Changing a minibinder against a YabP/YqfC sporulation protein

The target is a YabP/YqfC family sporulation protein from Alicyclobacillus.

Target sequence: MRKLRKAWKRRASEWLSLPPATVAGVARVLIVADEQVVMENIVGLERVDESEIVVDIGRAHVRLAGEGFEVTLAVSGEIHVRGRVHHIEFIRRRGNER

Starting binder sequence: EEEEEAREVVRILERLGFRVKARFRLSPRSALRFILRFWELLQSVGASDFAIQYFPRTRSLEVVVER

Backbone model:
Amino acid sequence: MRKLRKAWKRRASEWLSLPPATVAGVARVLIVADEQVVMENIVGLERVDESEIVVDIGRAHVRLAGEGFEVTLAVSGEIHVRGRVHHIEFIRRRGNER
Amino acid sequence: EEEEEAREVVRILERLGFRVKARFRLSPRSALRFILRFWELLQSVGASDFAIQYFPRTRSLEVVVER
């Protein structure tokens, strides 16, 4: 399992030219076209269904809205989603912005 | 049913000593529910080396935990 997670990080870095140091410890959302989303260093999963996925990244939640969502891989702190992504929203947590 | 509620979340991660290698045939909708349930449980018990994968074509959910 460690090899699976490391292989993904190597592949993502290689494919998208992401610097490895910038991903350490900080939540990261990788979007591949409108068909795949990888979220790393997440704190929790709040909602997972076919049209909506909500994850906790600490200071905010990330909400994916779309259709046909499938979670292809879930490991500690990381989730890979496939489907048609219509909307991605960052929602402040504990912010009494209201 | 729903593979005995995902084999009772693999018998509560084999009574918290882990060593889970399990596969279930689940509909896509059920798989999402169990992915959340497994992920939450594994996170809460501090498991750091696990994978949950769903293969839509075979409708298989696979859960592997290394202890």
């Amino acid at each position: 399992m460690r090899k699976l997670r490391k292989a993904w990080k190597r592949r993502a870095s290689e494919w998208l030219s992401l610097p490895p140091a910038t991903v350490a410890g900080v939540a990261r959302v990788l979007i591949v076209a409108d068909e795949q989303v990888v979220m790393e260093n997440i704190v929790g999963l709040e909602r997972v269904d076919e049209s909506e996925i909500v994850v906790d990244i600490g200071r905010a939640h990330v909400r994916l809205a779309g259709e046909g969502f499938e979670v292809t891989l879930a490991v500690s702190g990381e989730i890979h989603v496939r489907g048609r992504v219509h909307h991605i929203e960052f929602i402040r947590r504990r912010g009494n912005e209201r | 049913e729903e593979e005995e509620e995902a084999r009772e979340v693999v018998r509560i991660l084999e009574r918290l000593g882990f060593r889970v290698k399990a596969r279930f045939r689940l509909s896509p909708r059920s798989a999402l529910r169990f992915i959340l349930r497994f992920w939450e449980l594994l996170q809460s018990v501090g498991a750091s080396d696990f994978a949950i994968q769903y293969f839509p074509r075979t409708r298989s959910l696979e859960v592997v935990v290394e202890r």

All structures and binding effects here are computed, not measured.

Consider P28→H/F50→N/Y54→L in the binder. P28 has no steady contact, while in the second strand F50 rests against the target's V75 and S76, and Y54 makes a backbone hydrogen bond to its T72. Does binding rise, fall or hold?

Prediction: It falls sharply. The model cannot place this binder with confidence. Removing two aromatic rings from the contacting strand may be the cause.

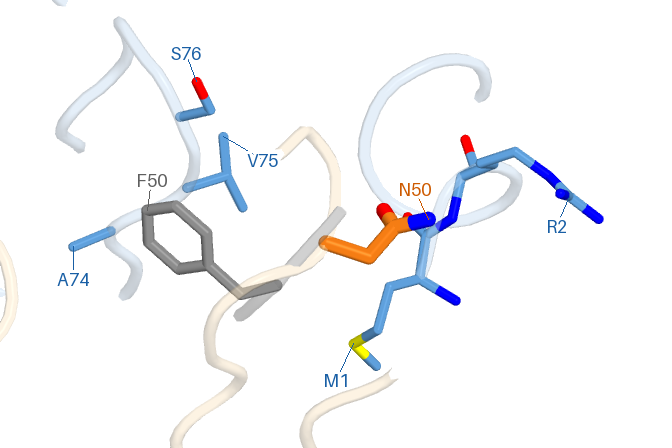
F50→N laid onto the earlier pose near the target's A74, V75 and S76, with the old side chain gray, the new one orange and target residues blue. Dashes in these pictures mark polar contacts in a single prediction; the description keeps to bonds found in a majority of the models.

What does L32→N/I52→L/Y54→W do to engagement? L32, on the helix, touches the target's V48, D49, E50, E70 and V71. I52 and Y54 pair through their backbones with the target's A74 and T72.

Prediction: Probably stronger engagement, and this becomes the running best. Both backbone bonds survive, W54 adds packing on the target's E70 and T72, and N32 keeps only V48. The broader ring may help, as may a polar residue near an acidic patch, but the effects cannot be separated.

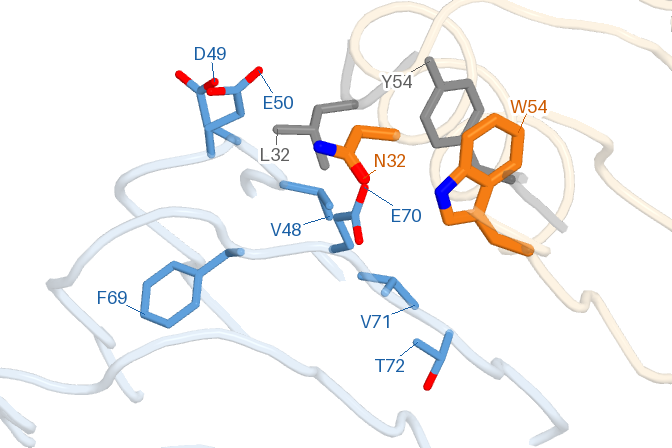
L32→N and Y54→W with the target's V48, E50, E70 and T72.

True or false: L36→N/F50→L/L52→M boosts affinity. L36 lies against the target's L45 and V48, F50 against its V75 and S76, and L52 against its A74.

Prediction: False; affinity drops steeply. No reliable pose emerges. A polar asparagine seems a poor match for the hydrophobic patch under position 36, though the other changes may contribute.

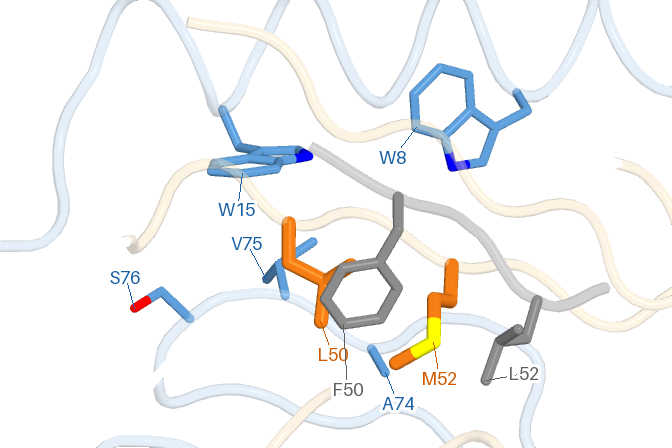
L52→M and F50→L with the target's A74, V75 and S76.

Does N32→Q/A51→N/W54→K bind more tightly or more loosely than the running best? N32 touches the target's V48, A51 grazes its L73 to V75, and W54 covers its E70 and T72.

Prediction: Much more loosely. The placement becomes uncertain, so no new contacts can be trusted. Losing the tryptophan's broad surface is one plausible reason.

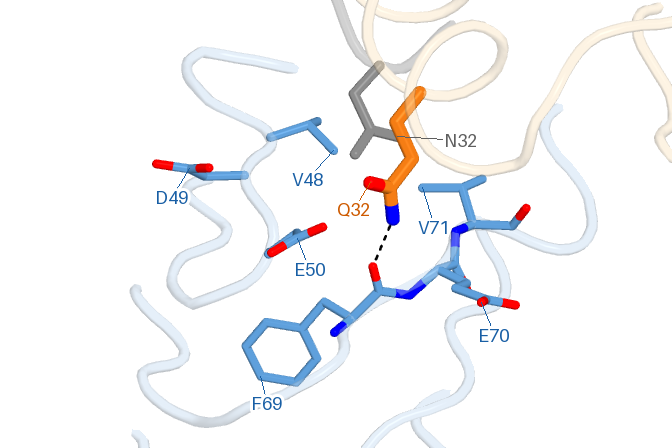
N32→Q with the target's V48, F69 and V71.

Is D49→S/P56→Y positive, negative or null for affinity? Both sit in binder loops. D49 has no steady contact, and P56 just brushes the target's E70 and R82.

Prediction: Strongly negative, most likely. The model finds no convincing arrangement. Such faint contacts do not explain this, but proline may hold the loop in a useful shape.

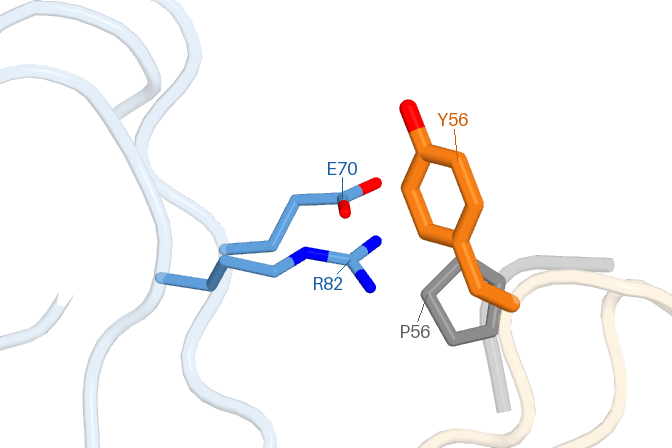
P56→Y laid onto the earlier pose beside the target's E70 and R82.

Should P28→T/W54→K/V64→P enhance or reduce affinity? P28 grazes the target's E70, W54 lies on its E70 and T72, and V64, in the third strand, has no steady contact.

Prediction: A large reduction. Yet K54 forms a salt bridge with the target's E70, and T28 touches its E50 and E70. Proline lacks the backbone NH that strands use for pairing, so P64 may disturb the binder's sheet. K54 also gives up packing on the target's T72.

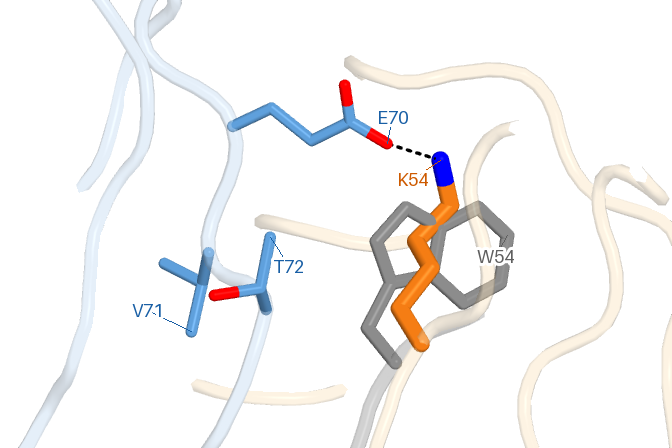
W54→K with the target's E70, V71 and T72.

Consider S48→N/A51→G/V63→F. S48 brushes the target's S76, A51 grazes its L73 to V75, and V63 has no steady contact. Does this raise, lower or preserve binding?

Prediction: It lowers it greatly. The new residues barely engage the target, and the binder's W39 loses its hydrogen bond to the backbone of target V75, despite gaining some packing. A flexible glycine and a bulky phenylalanine could each unsettle the sheet.

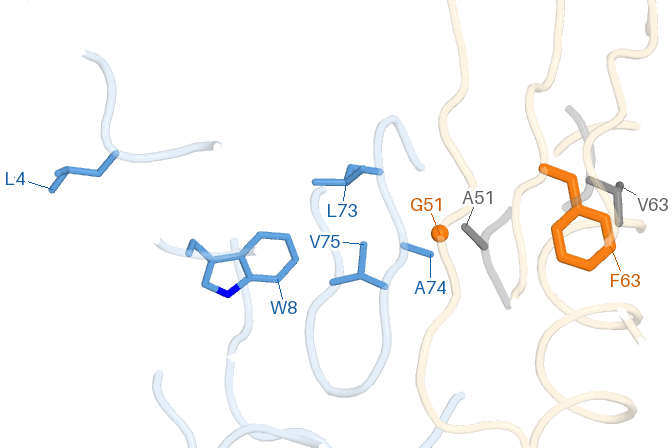
A51→G and V63→F with the target's L73, A74 and V75.

What follows for engagement from E40→Q/V45→A, both on the helix? E40 hardly reaches the target's L45, and V45 has no steady contact.

Prediction: Probably stronger engagement, giving a new running best. Q40 hydrogen-bonds to the backbone of target L45, and the binder's Q43 gains a bond to target S76. Glutamine can donate a hydrogen bond and removes a negative charge near the target's E46. A45 makes no steady contact, and its share is unknown.

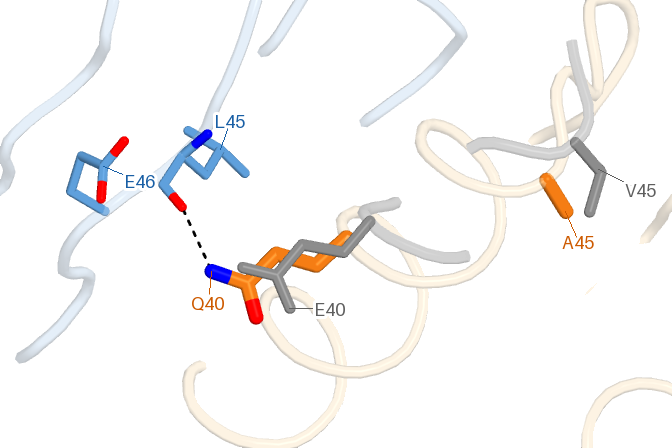
E40→Q and V45→A with the target's L45 and E46.

True or false: K21→E/A51→S/Q53→S raises affinity. K21, in the first strand, has no steady contact, while A51 touches the target's W8 and Q53 its L73.

Prediction: False; affinity stays about level, and the running best stands. Both serines only skim the target's strand, and the helix loses some packing. These side-chain contacts appear dispensable here.

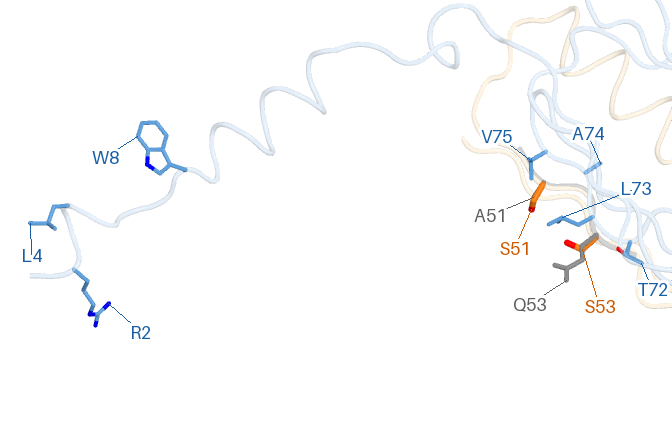
A51→S and Q53→S with the target's W8, L73 and V75.

Does E1→G/Q53→R tighten or loosen binding? E1, at the binder's tip, has no steady contact, and Q53 leans on the target's L73.

Prediction: Neither; it binds about as well, and is not kept. R53 leans on the same leucine, so its long side chain seems simply to take over glutamine's job.

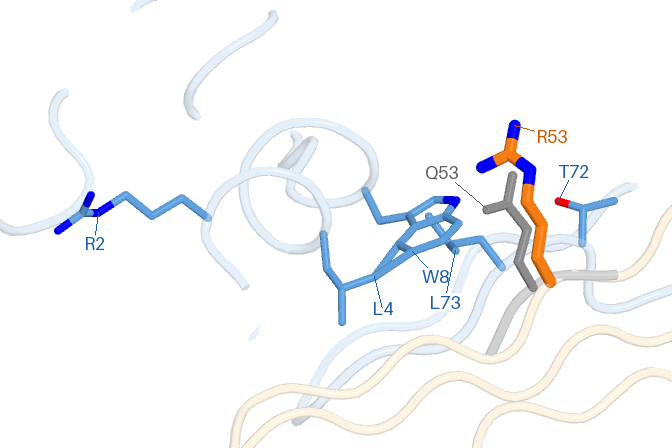
Q53→R with the target's T72 and L73.

How does Q43→K/A51→E/Q53→R rate for affinity? Q43 hydrogen-bonds to the target's S76, A51 touches its W8, and Q53 its L73.

Prediction: Positive, most likely, and all three changes are carried forward. K43 packs against target S76 and bonds to both its side chain and backbone. E51 lies across the target's L73 and V75, presumably using the carbon part of its side chain. Since Q53→R made little difference with E1→G, K43 and E51 are the likelier contributors.

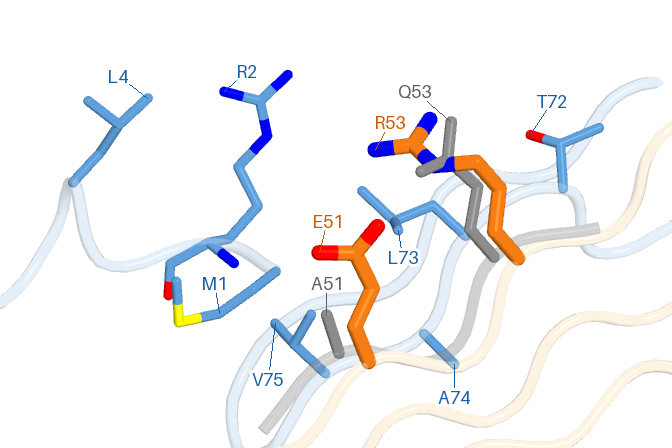
A51→E and Q53→R with the target's L73, A74 and V75.

Is I12→M/W39→D expected to enhance or reduce affinity? I12 has no steady contact. W39, on the helix, sits against the target's I42, G44 and L45 and bonds to the backbone of its V75.

Prediction: A large reduction. D39 reaches only target L45, and K43 loses its hydrogen bonds to target S76. A small, charged aspartate probably cannot fill this largely nonpolar site or replace the ring's NH.

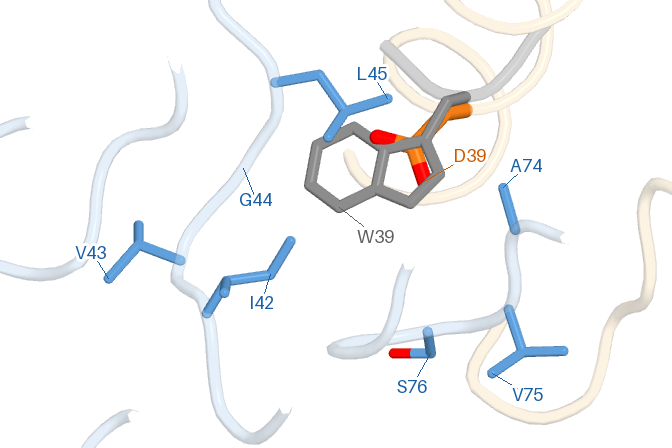
W39→D with the target's I42, G44, L45 and V75.

Consider Q40→F/D49→N. Q40 bonds to the backbone of target L45, and D49 grazes the target's R2. Does binding rise, fall or hold?

Prediction: It falls. Neither new residue makes a steady contact, and L36 slips off the target's R47. Phenylalanine's side chain cannot make glutamine's hydrogen bond, which may account for the loss.

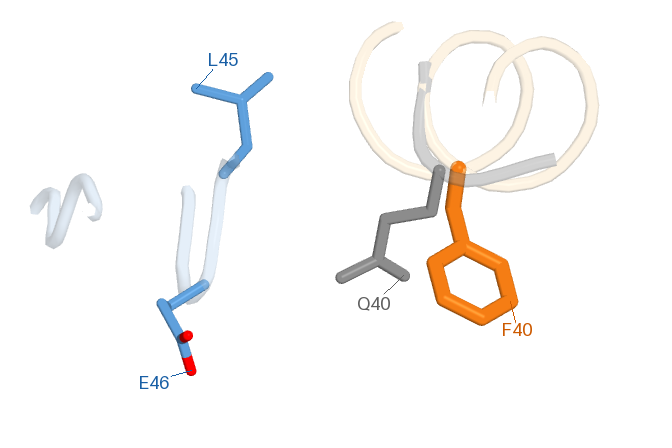
Q40→F with the target's L45 and E46.

What does V64→R/V65→I mean for engagement? In the third strand, V64 now touches the target's M1, while V65 has no steady contact.

Prediction: Probably no real change, so the running best stays. Neither replacement holds on to the target, suggesting that the contact from position 64 matters little.

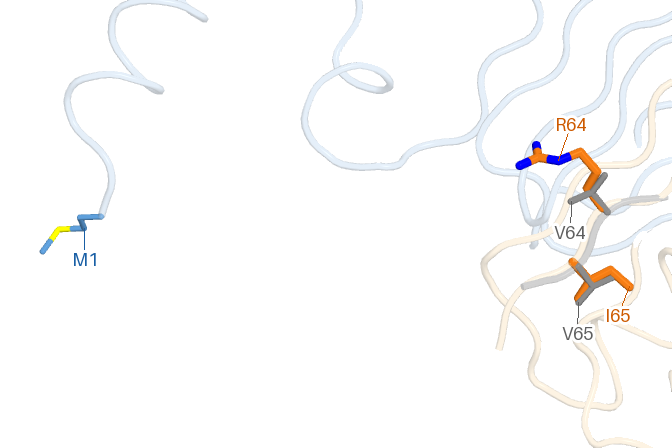
V64→R and V65→I with the target's M1.

True or false: S48→E/D49→N/V64→R improves affinity. S48 and D49 lightly touch the target's S76 and R2, respectively, and V64 rests on its M1.

Prediction: False; affinity is about level, and the changes are dropped. E48 still brushes target S76, while N49 and R64 have no steady contact. Tolerance of D49→N here points to Q40→F as the likelier cause of the earlier loss.

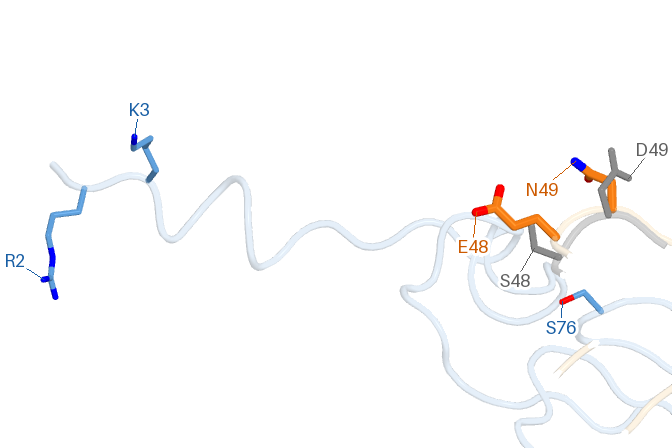
D49→N and S48→E with the target's R2, K3 and S76.

Is K43→R/L52→V/R53→M a tighter or looser binder than the running best? K43 holds the target's S76, L52 packs and pairs with its A74, and R53 lies on its L73.

Prediction: Looser. R43 bonds to the backbone of the target's V43 and S76 but loses the serine side-chain bond. V52 keeps its backbone pairing without the packing, and M53 and E51 draw away from target L73. Thinner packing along the strand may outweigh the contacts gained elsewhere.

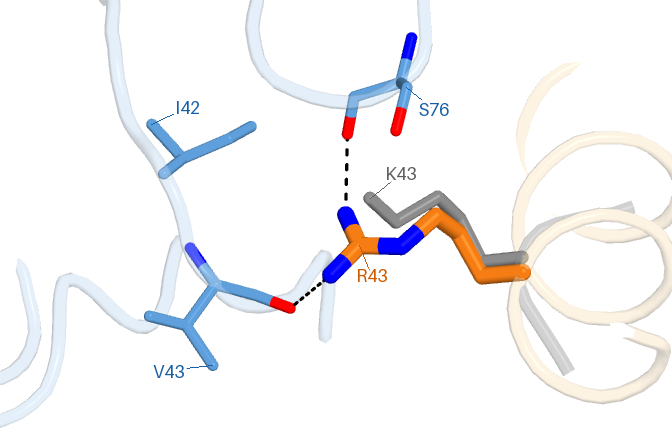
K43→R with the target's I42, V43 and S76.

Is N32→A/E51→D/L52→F positive, negative or null? N32 touches the target's V48 and now bonds to the backbone of its F69 and V71. E51 spans the target's L73 and V75, and L52 meets its A74.

Prediction: Strongly negative, most likely. A32 loses both hydrogen bonds, and the shorter D51 no longer reaches target L73. F52 keeps leucine's contacts, so the two shortened side chains are the more visible suspects, though crowding by the ring is possible.

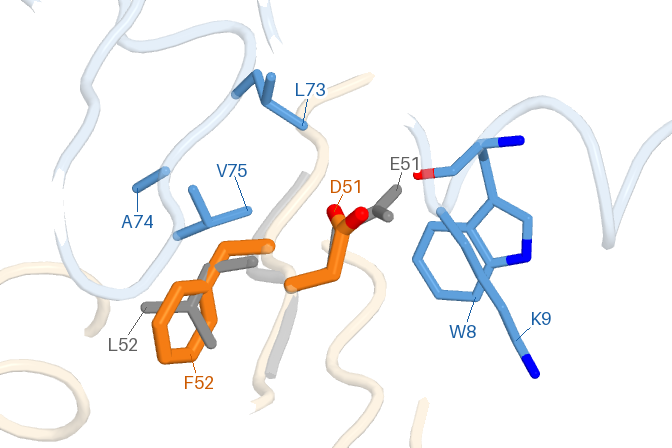
E51→D and L52→F with the target's L73, A74 and V75, the old binder laid onto the new pose.

Should F50→L/R53→Q/E66→L enhance or reduce affinity? F50 rests on the target's V75 and S76, R53 on its L73, and E66 on its M1.

Prediction: It should reduce it. L50 and Q53 keep the same partners, while L66 loses the target's M1. Leucine may cover less surface than phenylalanine, but the contacts do not single out a cause.

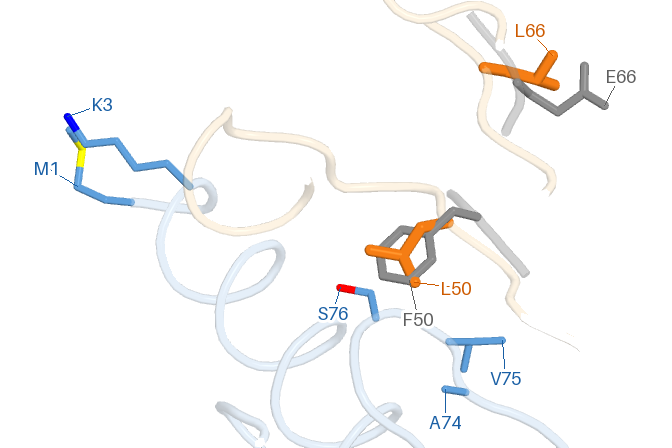
F50→L and E66→L with the target's M1, V75 and S76.

The best design overall carries L32→N/E40→Q/Q43→K/V45→A/A51→E/I52→L/Q53→R/Y54→W. It is predicted to bind far better than the starting binder, with a confidently modelled interface.

Final binder sequence: EEEEEAREVVRILERLGFRVKARFRLSPRSANRFILRFWQLLKSAGASDFELRWFPRTRSLEVVVER

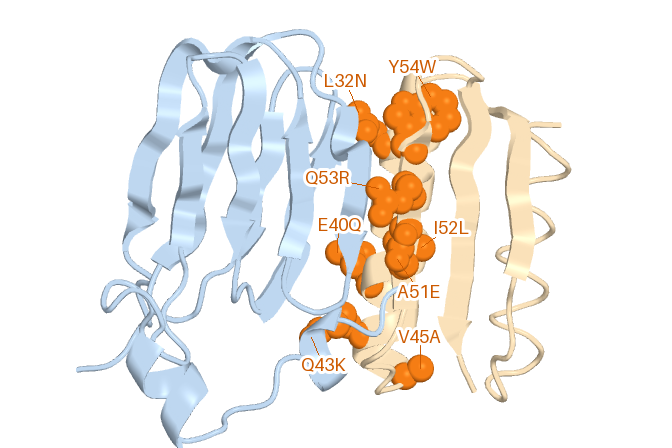
The final complex, with the target pale blue, the binder pale orange and side chains that differ from the start as orange spheres.

The predictions favor a binder that pairs a strand with the target's T72 to A74 and lays a helix over its I42 to V48. On the strand, they favor aromatic rings at binder positions 50 and 54, leucine at 52, and a side chain at 51 long enough to reach the target's L73 and V75. Position 53 is more forgiving.

On the helix, the favored core is hydrophobic: I35 against the target's V71, L36 against its L45 to V48, and W39 against its I42, G44 and L45. Around that core, the predictions favor hydrogen-bond donors, with N32 reaching the backbone of the target's F69 and V71, Q40 the backbone of its L45, and K43 its S76.

They disfavor designs with small polar residues at 36, 39 or 50, lysine at 54, glycine or proline within the strands, or tyrosine in place of P56. Each of these came with other changes, so the individual warnings remain inferences.